# Designing a minibinder against a transglycosylase SLT domain

A cysteine set in a helix, with a second cysteine nearby, marks the site on this target, a transglycosylase SLT domain-containing protein from the Patescibacteria group. The binder is a helical miniprotein of 87 residues. All structures and binding outcomes here come from computation, not measurement.

Target sequence: MVLASISGAQSPAQVKELPKVETSVTESSVVKKASNKEIENIMGTEEYVRQYFSDIPIMIRIAKCESTFRQLDKDGKVHRGIVNSRDVGVMQINEHYHLDQANKKDLNIYTIEGNTAYARDLYNREGTQPWSSSKPCWGKYENKELAINVK

Starting binder: SSPAEEVLEMVDELDEGDEEAFNRFLDFFDERDLEELEELIDDKDVFEEIYRRRRRRSGMSPEEAAEFAKRLKHMLQYVYFRKEEAQ

Each mutant is made from, and compared with, the working design, meaning the best so far. Replacements are always in the binder, and target residues are identified as such.

1. What do H74->F and F81->I, both in helix 5, do together? Prediction: The mutant ranks better and becomes the working design. H74 hydrogen-bonds to the backbone of target C65 and touches target S134 and C137, whereas F74 lies against target C65, E66, S133 and S134. The smaller I81 keeps target K64 and C65 but leaves C137. Elsewhere, binder D42 gains a salt bridge to target R70, binder L14 reaches target V150, and binder Q77 loses its bond to the target C65 backbone. Better nonpolar fit may outweigh the lost hydrogen bonds, though neither replacement can be credited alone.

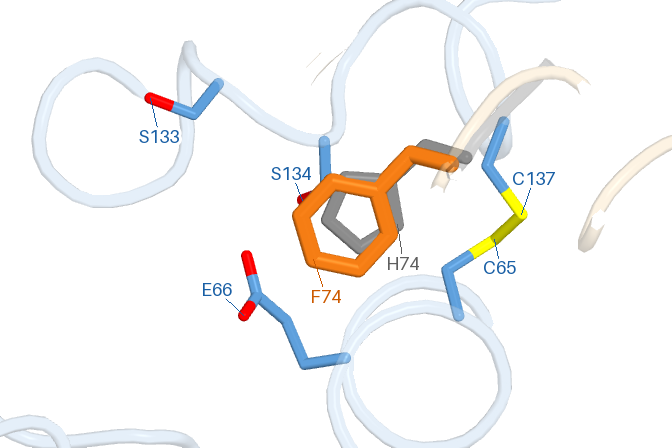
H74->F, with the old side chain gray, the new one orange, and target C65, E66, S133, S134 and C137 blue. Only one of the repeated predictions is pictured each time, with dashes for its possible hydrogen bonds; the text goes by what most predictions agree on, which may be fewer bonds.

2. How does E19->Y in helix 2 fare? Prediction: It ranks far worse. E19 rests against target K144, and with tyrosine there the binder cannot be placed reliably. A bulky neutral ring may be a poor substitute for a negative charge beside that lysine.

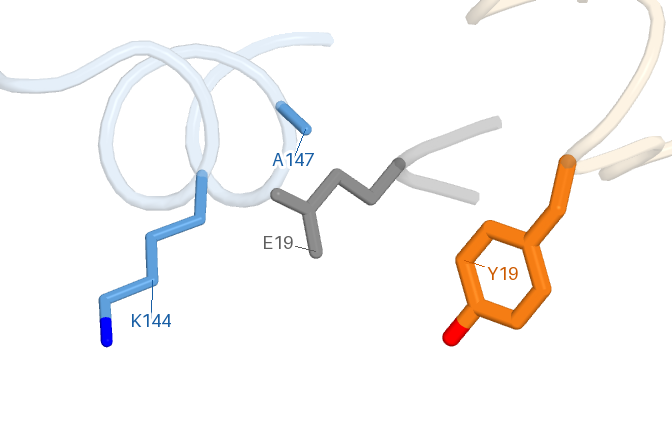
E19->Y with target K144 and A147.

3. What follows from K70->G in helix 5? Prediction: The replacement is strongly deleterious. Binder K70 lies against target I82 and forms a salt bridge with target D87. Glycine can do neither and tends to loosen helices, any of which could explain why no dependable complex emerges.

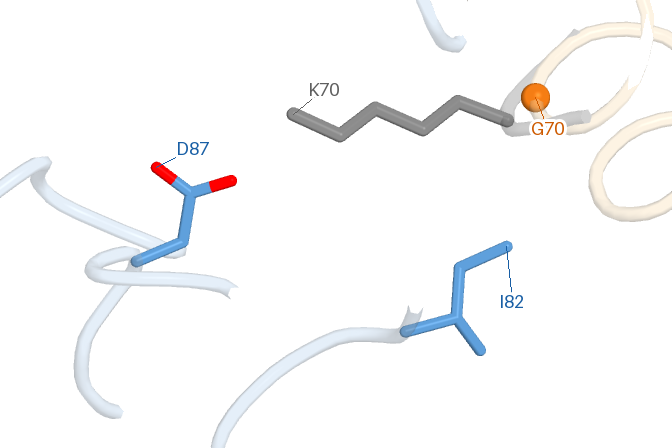
K70->G with target I82 and D87.

4. What if E19->Q in helix 2 accompanies D42->S in helix 3? Prediction: The pair ranks much worse, with no clear binding mode. Both replacements remove an acid near a basic residue: E19 touches target K144, and D42 pairs with target R70. Either loss could be responsible.

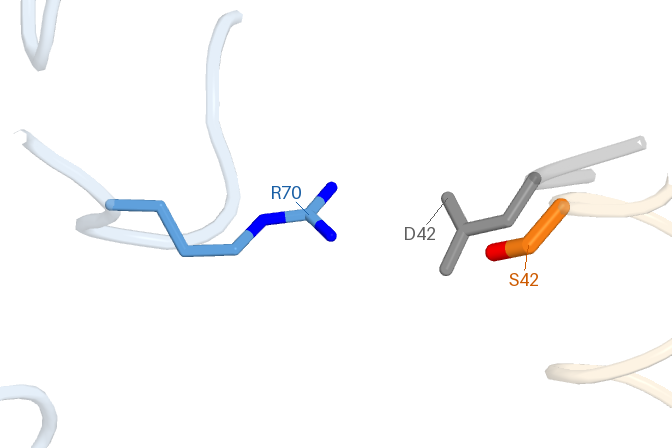
D42->S with target R70.

5. What is the effect of Q77->E in helix 5? Prediction: It is highly deleterious, leaving the binder's position uncertain. Q77 sits against target C65 and C137 and hydrogen-bonds to target T68. Glutamate has nearly the same shape, so the likely trouble is its charge, or the loss of the amide as a hydrogen-bond donor.

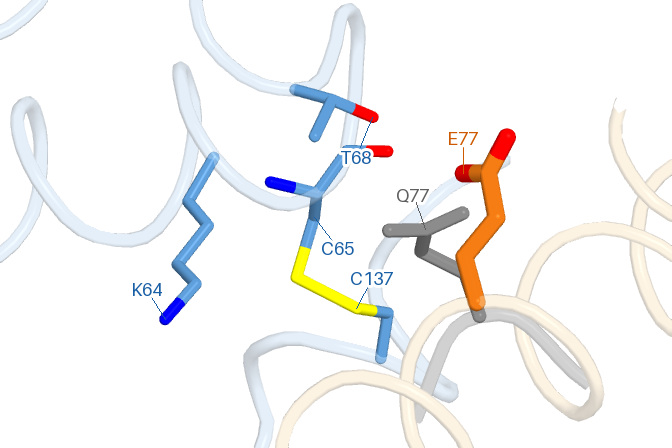
Q77->E with target K64, C65, T68 and C137.

6. How do L14->G in a loop, K44->R in helix 4 and E84->D in helix 5 combine? Prediction: They rank far worse and yield no trustworthy complex. In the working design, L14 touches target V150, K44 grazes target R80, G81 and I82, and E84 forms a salt bridge with target K64. Removing the leucine side chain or shortening the acid could cost a contact, but the three effects are not separated.

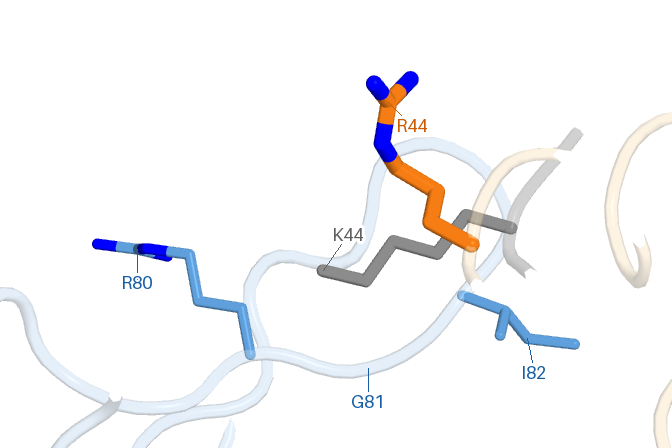
K44->R with target R80, G81 and I82.

7. What about F68->W with F74->M, both in helix 5? Prediction: This mutant ranks much worse, and its placement is unresolved. F68 contacts target V150, while F74 covers target C65, E66, S133 and S134. Tryptophan may crowd its surroundings, and methionine gives up a flat, rigid face, but the blame cannot be assigned from this pair.

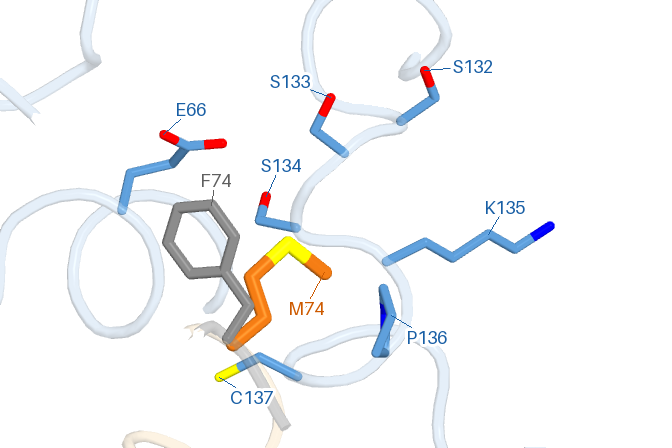
F74->M with target E66, S132, S133, S134, K135, P136 and C137.

8. What does E38->Q in helix 3 do? Prediction: It is neutral and is not kept. E38 has no lasting target contact, and Q38 only brushes target T68 and R70, so the charge here seems to matter little. New contacts from binder R71 to target N149 and from binder M75 to target V150 bring no net benefit.

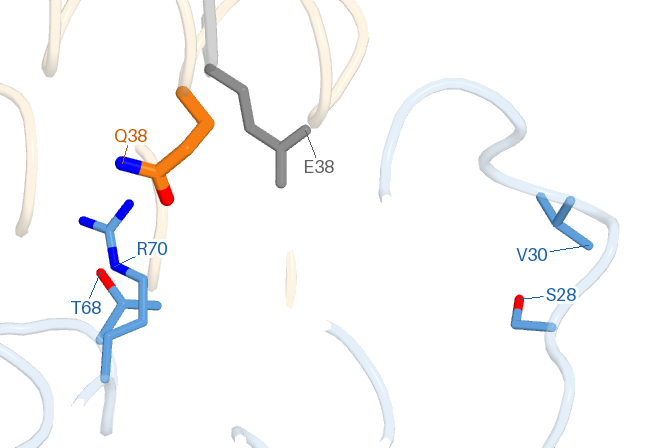
E38->Q with target S28, V30, T68 and R70.

9. How does I41->V in helix 3 fare? Prediction: It is beneficial and is carried forward. I41 makes no persistent target contact and V41 merely skims target I82, but the binder shifts. Binder K70 and K73 now meet target V83, and that K70 also reaches target S133. Binder L14, G17 and E19 let go of target V150, A147 and K144, respectively. The benefit is probably indirect, with the smaller side chain letting the helices settle differently.

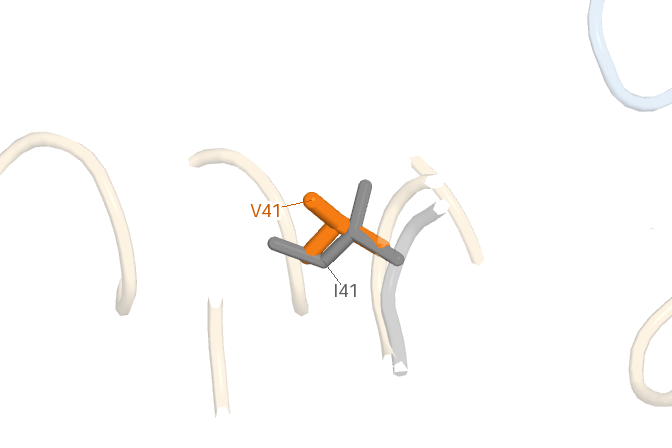
I41->V, with no target residue near enough to be drawn.

10. What comes of E36->Q in helix 3, K44->R in helix 4 and K73->R in helix 5? Prediction: The mutant ranks better, and all three enter the working design. Position 36 stays out of the interface. R44 keeps the lysine's contact with target I82 and adds hydrogen bonds to the backbone of target R80 and G81, a role suited to arginine's several donors. R73 still lies on target I82 and V83, although near the like charge of target R70. As the binder shifts, its Q77 bonds to the backbone of target K64 and C65, and its M75 eases off target P136. The new backbone bonds plausibly explain the gain, but no replacement is isolated.

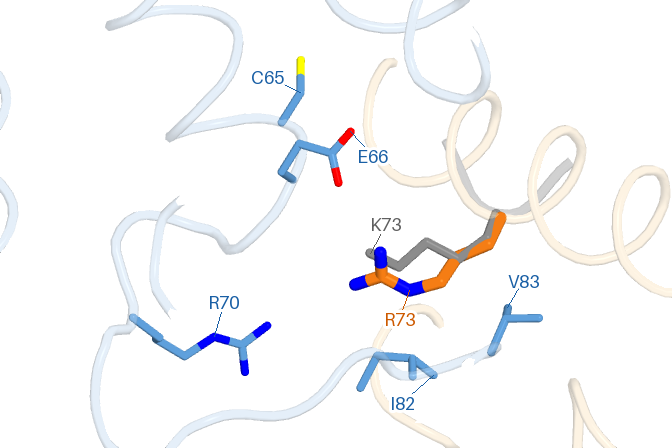
K73->R with target C65, E66, R70, I82 and V83.

11. What happens with Y51->K in helix 4 and Q77->I in helix 5? Prediction: The combination is strongly deleterious, and no convincing complex forms in the model. Y51 has no regular target partner. Q77 hydrogen-bonds to target T68 and the backbone of target K64 and C65, which an isoleucine side chain cannot do. Either replacement could still account for the drop.

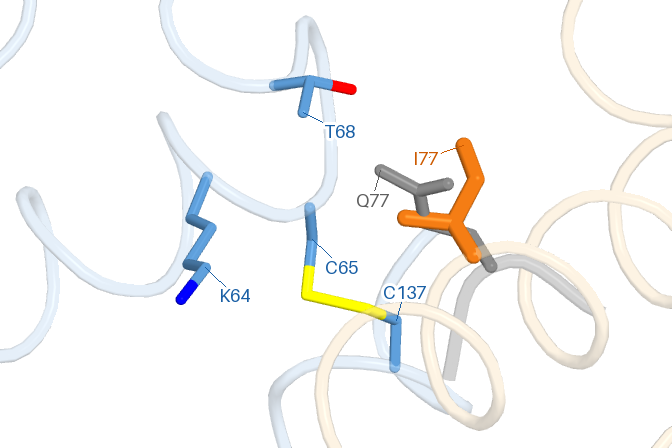
Q77->I with target K64, C65, T68 and C137.

12. Where do A66->I and M75->S, both in helix 5, leave the design? Prediction: It ranks about the same, so neither is adopted. I66 presses on target V83, which alanine only grazes, and binder A69 joins that contact. Position 75 brushes target P136 as either methionine or serine. Both positions look tolerant, unless their effects cancel.

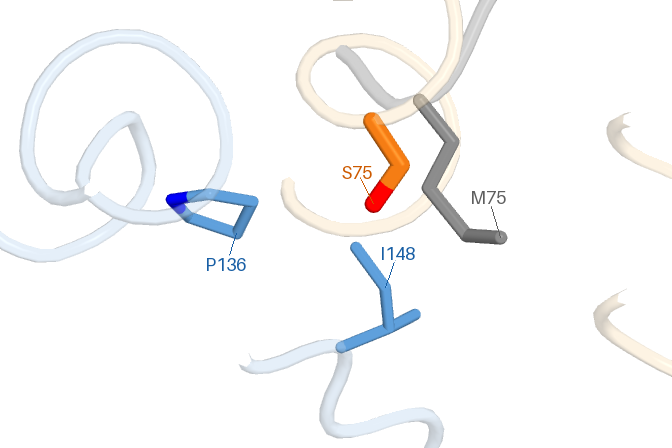
M75->S with target P136 and I148.

13. How do D43->N in a loop, F47->H in helix 4 and Q77->L in helix 5 fare? Prediction: They rank far worse. Position 43 loses a faint contact with target I82, and position 47 moves from target V83 to I82. L77 makes none of the glutamine's hydrogen bonds and only skims target C65, T68 and C137. Binder R44 gains a bond to the target I82 backbone. Losing the glutamine's network is a plausible cause, though the more polar ring at 47 may contribute.

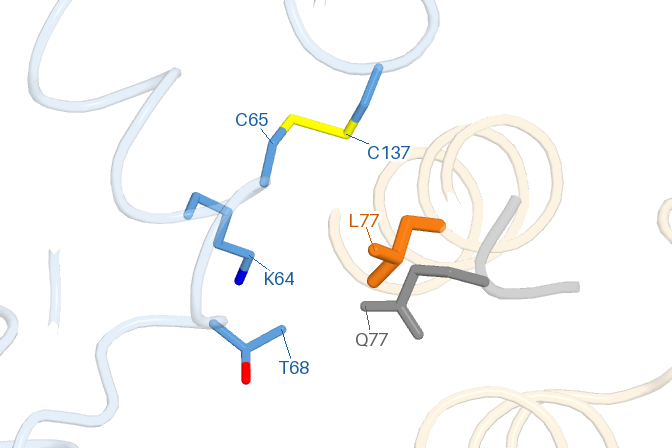
Q77->L with target K64, C65, T68 and C137.

14. What does Y51->K in helix 4 do alone? Prediction: It ranks much worse, with no reliable placement. Y51 does not steadily touch the target, so contacts do not explain this; the ring may support the binder's own fold. Mutant 11 therefore cannot be blamed specifically on Q77->I.

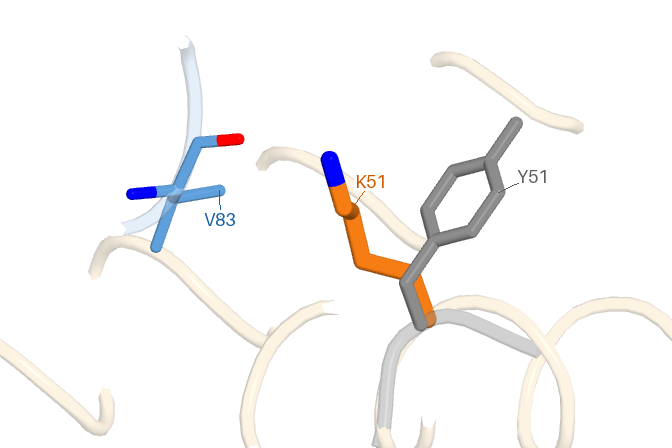
Y51->K with target V83.

15. What results from D42->G in helix 3 plus R82->D in helix 5? Prediction: The pair is highly deleterious, leaving the binding mode in doubt. Glycine removes a side chain that pairs with target R70 and rests on target I82. R82 has no stable target contact, but reversing its charge could disturb the binder itself, so the cause remains open.

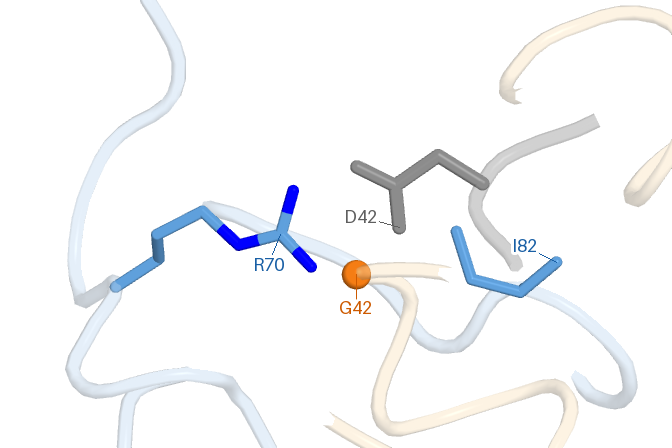
D42->G with target R70 and I82.

16. What if helix 5 takes E67->K, F74->M and E84->K? Prediction: The set is neutral, and the working design stands. The lysines lose E67's hydrogen bond to target S133 and E84's salt bridge to target K64. M74 keeps target S134 and C137, trading target C65 and E66 for P136. The binder shifts, and its K70 leaves target V83 and D87 to pair with target E66 and hydrogen-bond to target S133, perhaps offsetting the losses. Methionine at 74 is thus tolerated in this setting.

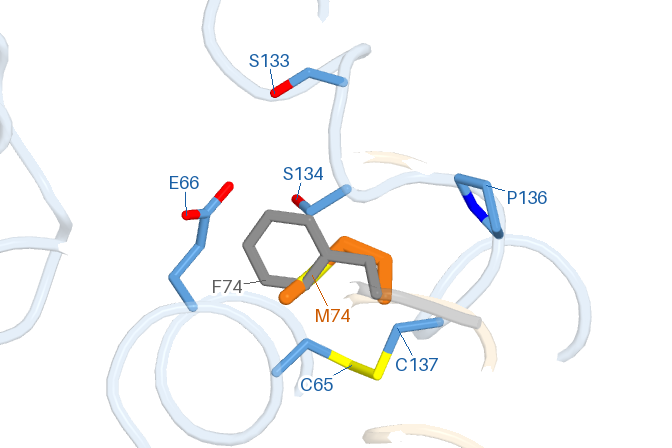
F74->M with target C65, E66, S133, S134, P136 and C137.

17. What do F47->M in helix 4 and R73->L and E85->D in helix 5 bring? Prediction: The mutant ranks far worse and cannot be positioned with confidence. In the working design, F47 touches target V83, R73 lies on target I82 and V83, and E85 forms salt bridges with target R61 and K64. Aspartate may fall short of those partners, or the fit around target V83 may suffer; the effects cannot be separated.

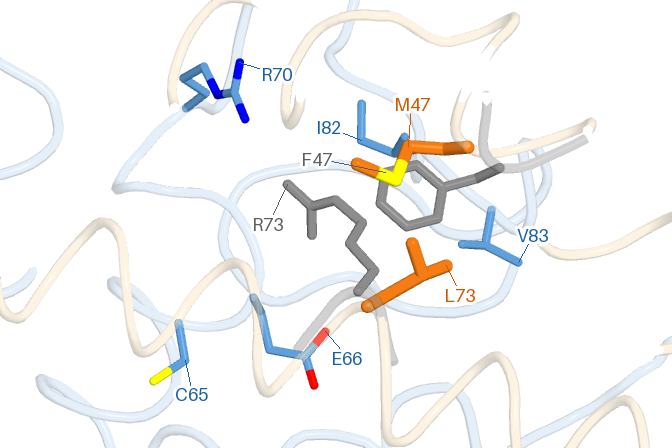
R73->L and F47->M with target C65, E66, R70, I82 and V83.

The best design overall is mutant 10, carrying E36->Q, I41->V, K44->R, K73->R, H74->F and F81->I. It ranks far better than the start, and its interface is predicted with confidence.

Final binder: SSPAEEVLEMVDELDEGDEEAFNRFLDFFDERDLEQLEELVDDRDVFEEIYRRRRRRSGMSPEEAAEFAKRLRFMLQYVYIRKEEAQ

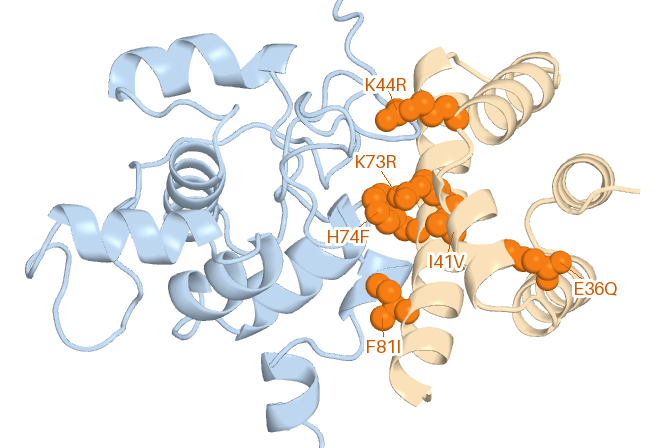
The whole final complex, with the target pale blue, the binder pale orange and side chains that differ from the start as orange spheres.

What does this target want from a binder? Around target C65 and C137, the predictions favor a helix presenting nonpolar surface, here from F74, Y78 and I81. Among these they favor a glutamine at 77, whose amide bonds to target T68 and the nearby backbone. At the target loop from R80 to V83, they favor arginine at binder position 44 for backbone hydrogen bonds, with the ring of F47 and the long side chains of K70 and R73 covering target I82 and V83. Valine is preferred to isoleucine at binder position 41.

Complementary charges surround these patches: binder D42 meets target R70, binder K70 meets target D87, and binder E85 meets target R61 and K64. The contacts of binder E67 and E84 appear more negotiable.

The predictions argue against glycine at binder position 70, glutamate at 77, lysine at 51 and, at least while it faces target K144, tyrosine at 19. Nonpolar residues at 77, removal of the acid at 42 and a shorter acid at 85 also look risky, although they appear only alongside other replacements.